The target is a bacterial growth inhibitor with this sequence: MTSYKQRDIVLVDFGFSEETGSKKRPALIISSEDYHQSRHDVIVMAITSNVKRTFVGDTRIDEWKTAGLLYPSLVAGIIRTIKHTMVIRKLGVLAQHDFQKVSNSIKKVINL

The starting binder is an antibody Fv: VH: QVQLQESGPGLVKPSETLSLTCTVSGFSISDYQWHWVRQAPGKGLEWLGVIGGSGSTEYNTPFTSRLTISVDTSKNQFSLKLSSVTAADTAVYYCAREQQSAFDHWGQGTLVTVSS VL: EIVLTQSPDFQSVTPKEKVTITCRASQSVDIYFHWYQQKPDQSPKLLIKHATTLESGIPSRFSGSGSGTDFTLTINSLEAEDAATYYCQQGYSEPFTFGQGTKLEIK

Predicted complex (target, then binder):
């Protein structure tokens, strides 16, 4: 049984779009284990290698190689709920200090 | 300098459980993906499974009913248990670190023989 | 499961010659493709990662090429110490898989 946990970096298949073609993109799992046990979904934040421009909720990843990413990247302040079947595989795990920064960024996006 | 090292019994009786531990130094176990790979004498490499530092797991299909991989972050170790072993499970067992999908660090390997 | 097929299974080569080993994947693995060297009684050692990138500490006579499904490991000017078994590996999707190996011997 495949299991996903908070801080996992995953490759996600967002499906085909005529504008973008096949959409296989990295994402960060932010949902709790209790959420995963009660639903067929995971909550993710998008990851992008376009690090030149940042918006509220964005977090630059210090340890992107360790996390299993191929390029310097950031966690975008874009939160999505997806079916767990859209996850292709685990690429790695986000380092604790980077995840702490993401946690702080979520608070700004949601104002908690 | 050895950064990954397998340990455990080298001889296991048929039908019993094979149990191995990989001790990691120089890296925080919570930050990486950790794999078990085995190699039967004279044969190729066979991927068994992975555990992330978060505790998430995936197992190769033939082993899903017999294999458990676990992590102990306080000891910086991860472990393998393979139940109901037969002579077909005789192999050198390697632990390995994944970095960007490649295995860039390997333990020395430990031979486990399944015999009466 | 993605099957990796190496060629040849075995090769006996004269020192200082060029050696080419190929690996074909049953479906695209993008650049999540790697080469390892394993000497007798030793652990595998990463040589080339992401199809073309030489791992730190590996001699420059080793190189990799290819993408998608067809990959090649090249050893320019073979050394005696290069006698080993070579494996390809994909890390695109689980289960991770290896080629069957290519045993390289020196004449």
């Amino acid at each position: 049984m495949t299991s996903y946990k908070q801080r996992d970096i995953v490759l996600v298949d967002f499906g085909f779009s005529e504008e973008t073609g096949s959409k296989k993109r990295p994402a960060l799992i932010i949902s709790s284990e209790d959420y995963h046990q009660s639903r067929h979904d995971v909550i993710v934040m998008a990851i992008t290698s376009n690090v030149k421009r940042t918006f509220v909720g964005d977090t630059r990843i210090d340890e992107w190689k360790t996390a299993g990413l191929l390029y310097p990247s950031l966690v975008a302040g874009i939160i999505r709920t997806i079916k767990h079947t859209m996850v292709i595989r685990k690429l790695g795990v986000l380092a604790q200090h980077d995840f702490q920064k993401v946690s702080n960024s979520i608070k700004k996006v949601i104002n908690l | 300098q050895v950064q990954l090292q397998e340990s455990g019994p080298g001889l296991v009786k048929p039908s019993e459980t094979l149990s191995l531990t990989c001790t990691v130094s120089g890296f925080s176990i919570s930050d990486y993906q950790w794999h078990w790979v085995r190699q039967a004498p004279g044969k190729g490499l066979e991927w068994l499974g992975v555990i992330g530092g978060s505790g998430s797991t995936e197992y190769n299909t033939p082993f899903t009913s017999r294999l458990t991989i676990s992590v102990d972050t306080s000891k910086n170790q991860f472990s393998l248990k393979l139940s109901s072993v037969t002579a077909a499970d005789t192999a050198v067992y390697y632990c390995a670190r994944e970095q960007q999908s490649a295995f860039d660090h390997w333990g020395q390997g430990t031979l486990v023989t399944v015999s009466s | 499961e993605i099957v990796l097929t190496q060629s040849p299974d075995f090769q006996s080569v004269t020192p200082k010659e060029k050696v080419t080993i190929t690996c074909r994947a049953s479906q695209s693995v993008d650049i999540y493709f790697h080469w390892y060297q394993q000497k007798p009684d030793q652990s595998p050692k990463l040589l080339i990662k992401h199809a073309t990138t030489l791992e730190s500490g590996i001699p420059s006579r080793f190189s990799g090429s290819g993408s998608g499904t067809d990959f090649t490991l090249t050893i320019n000017s073979l050394e005696a110490e290069d006698a080993a078994t070579y494996y390809c590996q994909q890390g695109y999707s689980e289960p991770f898989t290896f080629g069957q190996g290519t045993k390289l011997e020196i004449k």

The site combines a target strand running from Ile88 to Gly92, a helix and loop from Trp64 to Tyr71, and the N-terminal segment, along with Leu11 and Lys24. At the start, target Arg89 forms a salt bridge with heavy-chain Glu98 and hydrogen bonds with the CDR-L3 backbone. CDR-H2 faces the target's N-terminus and Lys90, while light-chain Ile31, Tyr32 and His50 gather around target Leu70.

Residues are numbered sequentially along each chain, without an antibody numbering scheme. All structures and binding outcomes here are computed predictions, and none is a measurement. Each mutant is compared with the parent, meaning the best design so far.

## Heavy-chain S54W

Ser54 in CDR-H2 hydrogen bonds to target Asp8. Should S54W be adopted, the target is predicted to be held far more weakly. The mutant has no reliable pose, so its contacts are unknown. Most likely an indole ring is too bulky for a spot that holds a small hydroxyl side chain, and the parent stays.

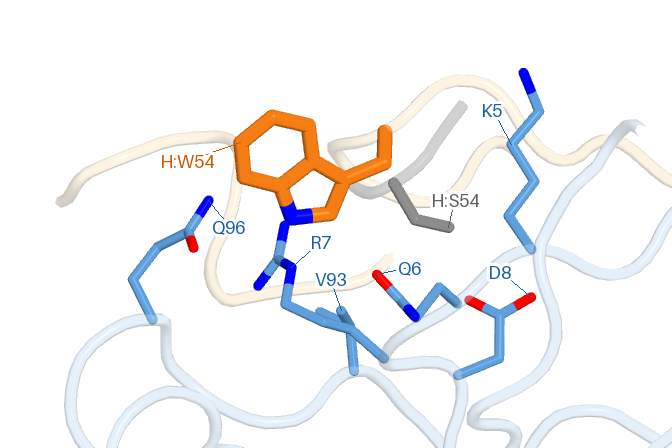
Heavy-chain S54W is laid onto the parent's pose near target Lys5, Arg7 and Asp8, with the old side chain gray, the new one orange and target residues blue. Throughout, dashed lines are the polar contacts of just the one model drawn; only those that persist from model to model count as bonds in the text.

## Heavy-chain S56E

Ser56, in the same loop, also hydrogen bonds to target Asp8 and rests against target Lys90. The S56E variant is modelled as engaging the target much less strongly than the parent. It cannot be placed with confidence, but a plausible explanation is that glutamate brings extra length and a negative charge up to an acidic target residue.

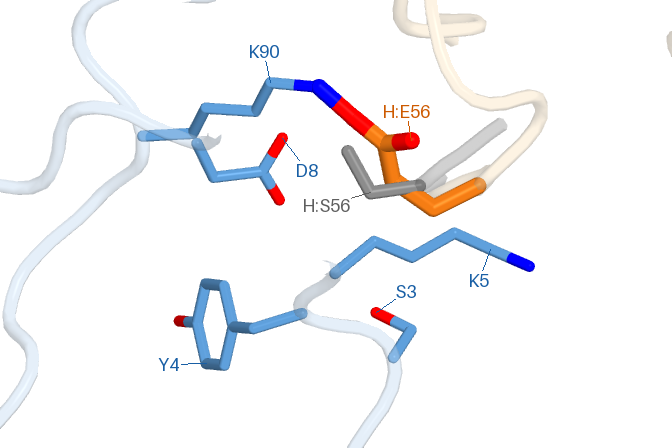
Heavy-chain S56E is shown with target Ser3, Lys5, Asp8 and Lys90.

## Light-chain E94L

Glu94 in CDR-L3 only grazes target Arg89 and Lys90. The predicted change in binding for E94L is a large decrease. No trustworthy pose emerges, and such faint original contacts do not explain the size of the loss. Perhaps a branched side chain with no polar group sits badly beside these charged residues.

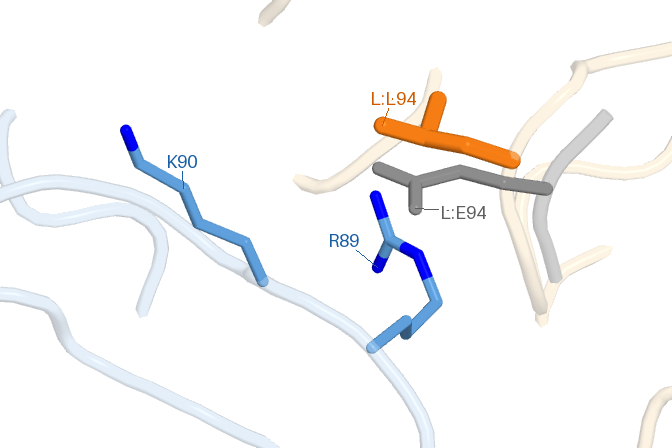
Light-chain E94L is shown beside target Arg89 and Lys90.

## Heavy-chain S30G

Ser30 in CDR-H1 lies at the rim, just brushing target Arg7 and Val93. The computed verdict on S30G is that binding holds about steady. Glycine still skims Val93, while heavy-chain Ser54 gains a backbone hydrogen bond to target Lys5 and light-chain Tyr92 meets target Leu11. The side chain at position 30 seems to contribute little, and the replacement is not carried forward.

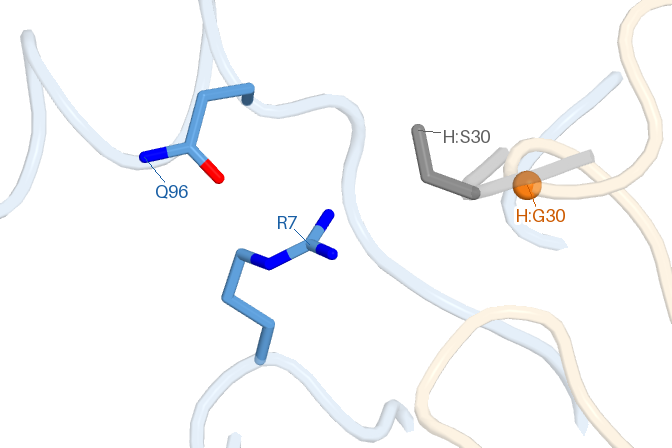
Heavy-chain S30G is shown with target Arg7 and Gln96.

## Heavy-chain Y32F

Tyr32 in CDR-H1 lies against target Thr66. With Y32F in place, the target is expected to be held about as tightly as before. Phenylalanine keeps that contact, and light-chain Tyr92 again picks up target Leu11. The tyrosine hydroxyl looks dispensable, but removing it brings no clear gain, so the parent stands.

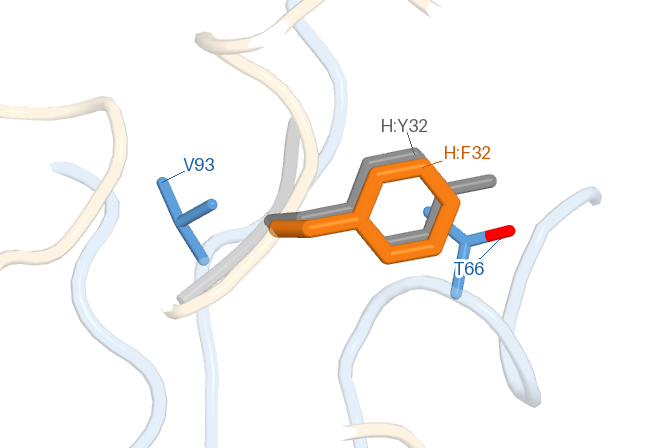
Heavy-chain Y32F is shown near target Thr66 and Val93.

## Heavy-chain Y32L with light-chain Y92V

These replacements exchange aromatic rings for aliphatic groups at heavy-chain Tyr32, which touches target Thr66, and light-chain Tyr92 in CDR-L3, whose backbone hydrogen bonds to target Arg89. The variant is predicted to engage the target far less strongly than the parent. Its pose is too uncertain to read. Beta-branched valine might distort the backbone that holds Arg89, or leucine might fill the ring's space poorly, and this pair cannot separate the two.

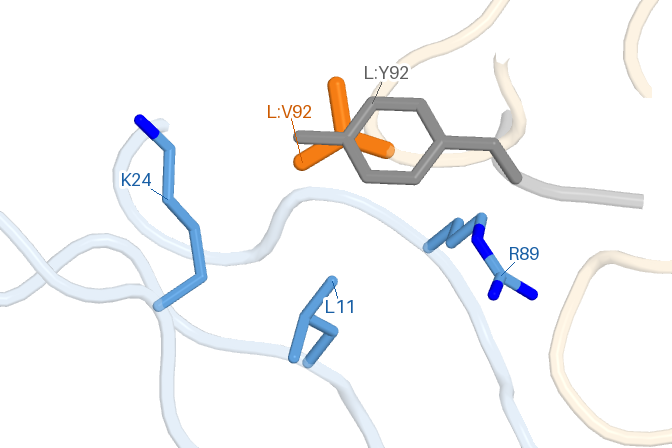
Light-chain Y92V is shown with target Leu11, Lys24 and Arg89.

## Light-chain E94Y

Glu94, in marginal contact with target Arg89 and Lys90, now becomes tyrosine. The computed change in binding is an increase. Tyr94 lies against both target residues and hydrogen bonds to the backbone of Lys90. In this setting, a flat ring with a polar tip probably suits the long basic side chains in a way leucine does not. This mutant becomes the parent.

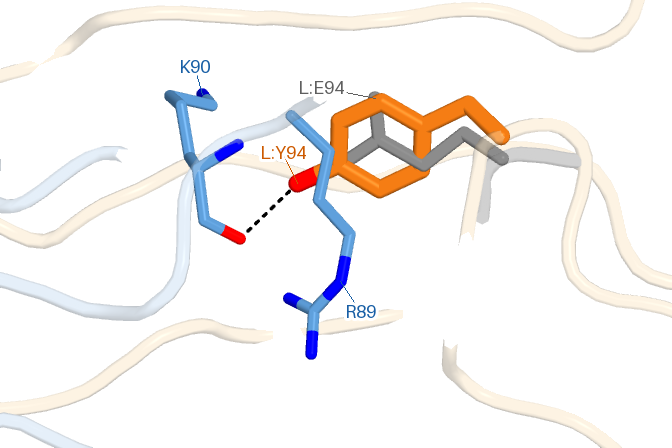
Light-chain E94Y is shown beside target Arg89 and Lys90.

## Heavy-chain G52D with light-chain Y92L

Heavy-chain Gly52 in CDR-H2 hardly reaches target Lys90. Light-chain Tyr92 now leans on target Lys24, with its backbone bonded to target Arg89. The predicted verdict on the pair is greatly improved binding.

Asp52 forms a salt bridge with Lys90, and Leu92 keeps the backbone bond while giving up the Lys24 contact. Heavy-chain Gln33 shifts from target Gly92 to Lys90, and heavy-chain Ser54 and Ser56 lose their bonds to target Asp8, which suggests those bonds are not essential. The new charge pair is the most appealing explanation, though neither replacement is tested alone. Both are carried forward.

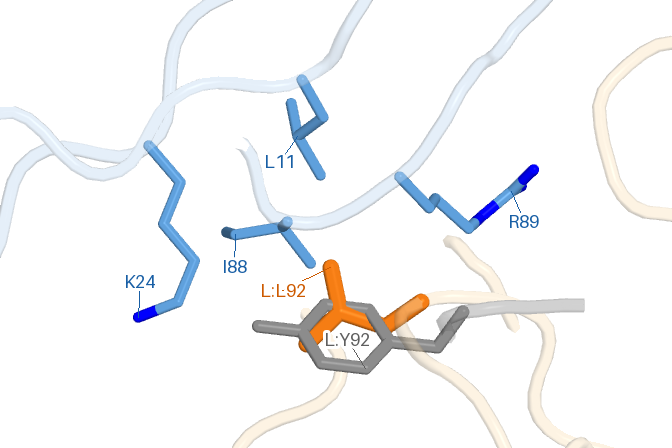
Light-chain Y92L is shown with target Leu11, Lys24, Ile88 and Arg89.

## Heavy-chain S101Y

Ser101 in CDR-H3 makes only glancing contact with target Arg89. Should S101Y be adopted, the target is predicted to be held more weakly.

The tyrosine hydrogen bonds to the backbone of target Gly68 and packs against Gly68, Leu70 and Leu91, and heavy-chain Thr57 gains a backbone bond to target Thr2. However, light-chain Tyr32 leaves Leu70, and light-chain Leu92 loses its backbone bond to Arg89. The ring seems to win its contacts by crowding the light chain away, so serine stays.

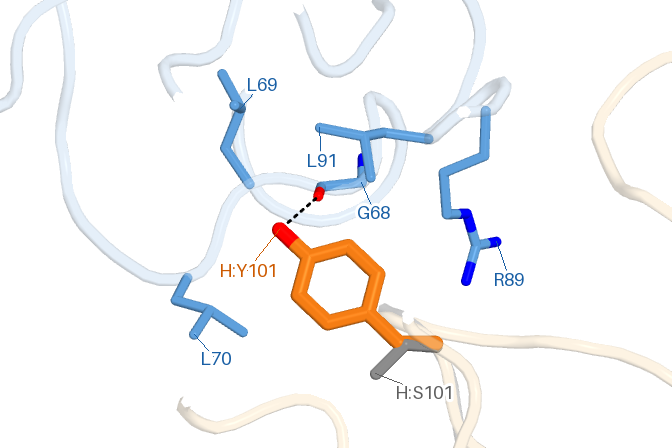
Heavy-chain S101Y is shown among target Gly68, Leu70, Arg89 and Leu91.

## Heavy-chain E58L

Glu58 in CDR-H2 hydrogen bonds to the backbone of target Met1 in the current parent. The E58L variant is modelled as engaging the target about as strongly. Leucine rests against Met1, apparently trading a polar contact for a nonpolar one of similar worth. The parent is unchanged.

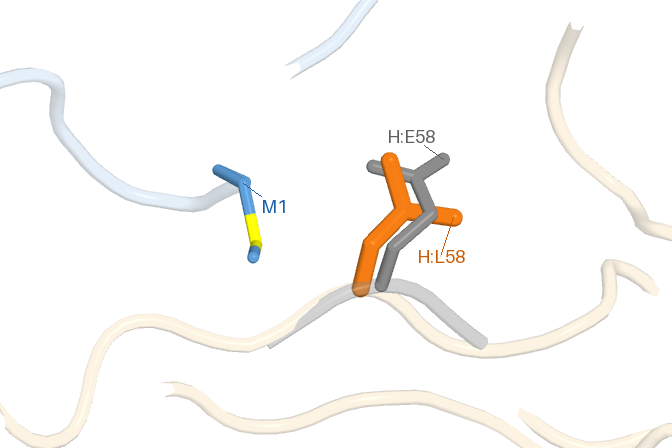
Heavy-chain E58L is shown next to target Met1.

## Light-chain F96R

Phe96 in CDR-L3 presses against target Arg89. For F96R, the predicted change in binding is a decrease. The new arginine puts a positive charge close to Arg89. Heavy-chain Gln33 and Asp52 and light-chain Tyr94 all gain contact with target Met1, but repulsion and the missing ring probably outweigh that. Phenylalanine is retained.

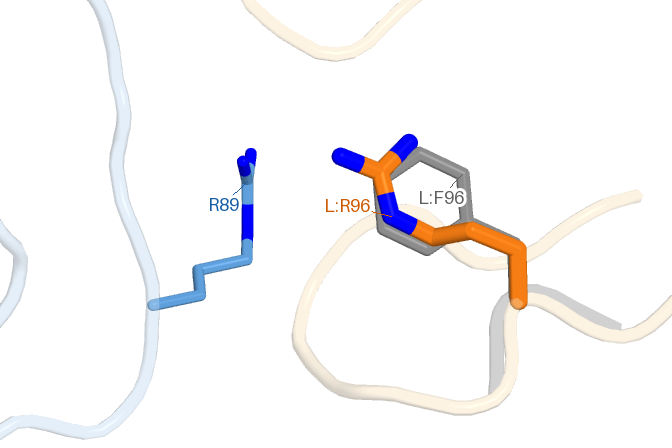
Light-chain F96R is shown beside target Arg89.

## Light-chain G91S

Gly91 in CDR-L3 hydrogen bonds to target Arg89 through its backbone. The computed verdict on G91S is improved binding.

That bond persists, and the gains appear elsewhere: heavy-chain Ser101 now hydrogen bonds to Arg89, and light-chain Ile31 reaches target Tyr71. Serine is less flexible than glycine, so it may steady the loop and its neighbours while taking up little room. This mutant becomes the parent.

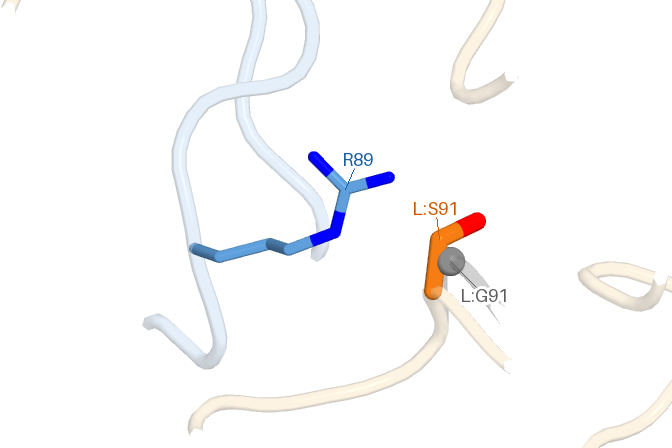
Light-chain G91S is shown with target Arg89.

## Light-chain I31K with light-chain Y94E

Ile31 in CDR-L1 sits against target Leu70 and Tyr71, while Tyr94 now rests on target Arg89 without its earlier bond to Lys90. If both replacements are adopted, the target is expected to be held about equally tightly.

Lys31 only skims Leu70 and Tyr71, Glu94 still lies against Arg89, and heavy-chain Thr57 loses its backbone bond with target Thr2. A favorable charge near Arg89 might offset the lost packing, or tyrosine may matter less in this parent than when it was introduced. Neither replacement is kept.

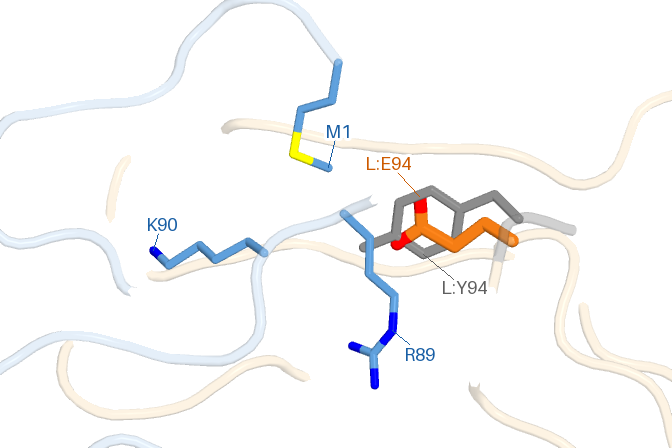
Light-chain Y94E is shown with target Met1, Arg89 and Lys90.

## Light-chain S91R

Ser91 holds target Arg89 through a backbone hydrogen bond. The S91R variant is predicted to engage the target far less strongly than the parent. The bond survives, but the new side chain places positive charge near Arg89, and light-chain Ile31 slips off target Tyr71. As with F96R, repulsion is a likely cause, here perhaps compounded by bulk. Serine stays.

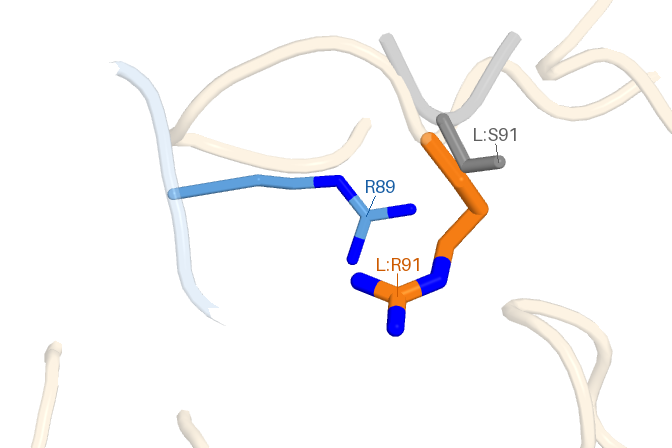
Light-chain S91R is shown next to target Arg89.

## Heavy-chain Q33I with heavy-chain S101V

Gln33 in CDR-H1 lies against target Lys90 and hydrogen bonds to its backbone, while Ser101 hydrogen bonds to target Arg89. The computed change in binding for the pair is essentially none.

Ile33 packs against target Lys90 and Leu91, and Val101 against Arg89. Heavy-chain Asp52 and light-chain Tyr94 gain contact with target Met1, while light-chain Leu92 loses its backbone bond to Arg89. Added packing seems to balance the lost hydrogen bonds, and the parent stands.

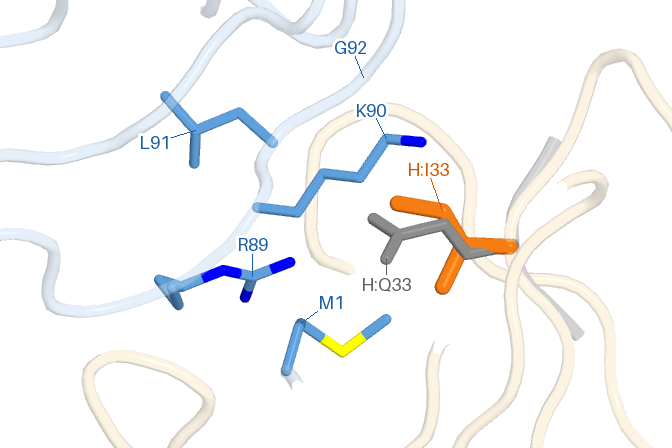
Heavy-chain Q33I is shown with target Met1, Arg89, Lys90 and Leu91.

## Heavy-chain D52E with heavy-chain S54D

Asp52 forms the salt bridge with target Lys90, and Ser54 now touches target Lys5. The predicted verdict on these replacements is much worse binding.

Glu52 keeps the salt bridge, and Asp54 adds one with Lys5. Meanwhile, heavy-chain Gln33 abandons Lys90 for the backbone of target Leu91, and heavy-chain Ser56 loses its bond to the backbone of target Ser3. The longer glutamate, or neighbouring acids in one loop, may disturb the fit by more than the extra salt bridge repays. Neither replacement can be blamed alone, and both are dropped.

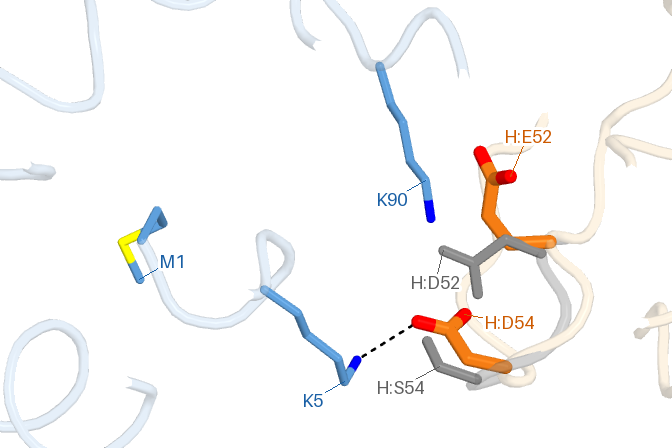
Heavy-chain D52E and S54D are shown with target Met1, Lys5 and Lys90.

## Heavy-chain S56G with light-chain Y94T

Heavy-chain Ser56 hydrogen bonds to target Thr2 and to the backbone of Thr2 and Ser3, while light-chain Tyr94 rests on target Arg89. Should both replacements be adopted, the target is predicted to be held about as tightly.

Gly56 just brushes target Met1 and Thr2, and Thr94 makes no consistent contact. The contacts do not explain why this costs so little, though both original side chains may be dispensable in this parent. The pair is not kept.

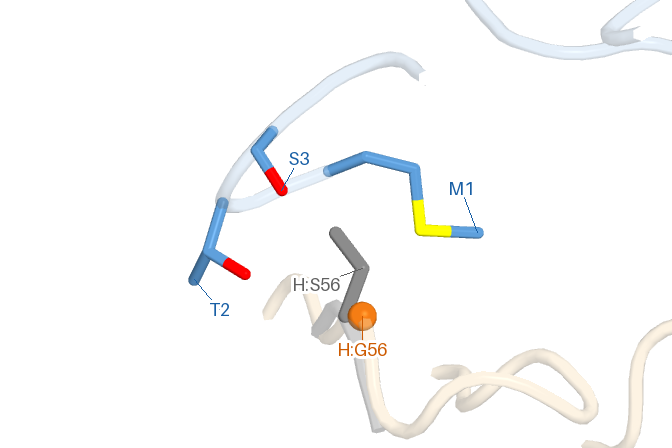
Heavy-chain S56G is shown near target Met1, Thr2 and Ser3.

## The best design and what this target wants

The best design is the G91S mutant, which carries heavy-chain G52D and light-chain G91S, Y92L and E94Y. It is predicted to bind far better than the start, with a confidently modelled interface.

Its sequence is: VH: QVQLQESGPGLVKPSETLSLTCTVSGFSISDYQWHWVRQAPGKGLEWLGVIDGSGSTEYNTPFTSRLTISVDTSKNQFSLKLSSVTAADTAVYYCAREQQSAFDHWGQGTLVTVSS VL: EIVLTQSPDFQSVTPKEKVTITCRASQSVDIYFHWYQQKPDQSPKLLIKHATTLESGIPSRFSGSGSGTDFTLTINSLEAEDAATYYCQQSLSYPFTFGQGTKLEIK

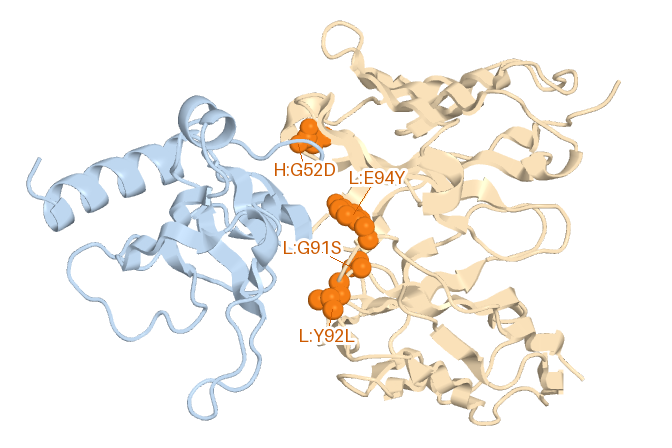
The whole final complex is shown with the target pale blue, the binder pale orange and side chains that differ from the start as orange spheres.

The predictions favor a binder organized around target Arg89 and Lys90. Arg89 is met by an acid at heavy-chain 98, a ring at light-chain 96, the backbone of light-chain 91 and 92, and a small residue at heavy-chain 101. Serine is the preferred residue of those tried at light-chain 91. Lys90 pairs with a short acid at heavy-chain 52, favored together with leucine at light-chain 92, and also contacts heavy-chain Gln33.

Around that core, light-chain Ile31, Tyr32 and His50 cover target Leu70, heavy-chain Gln100 bonds to the backbone of target Leu69, and CDR-H2 follows the target's N-terminus, faring best with small residues at 54 and 56. Heavy-chain 30 and 58 look more forgiving. At light-chain 94, tyrosine helps early, glutamate and threonine are tolerated later in paired replacements, and leucine fares badly.

The predictions argue against positive charge beside target Arg89, large rings at heavy-chain 54 or 101, and longer or additional acids around heavy-chain 52 to 56. They also favor judging any new contact by what it displaces, since even an added salt bridge can accompany much weaker predicted binding.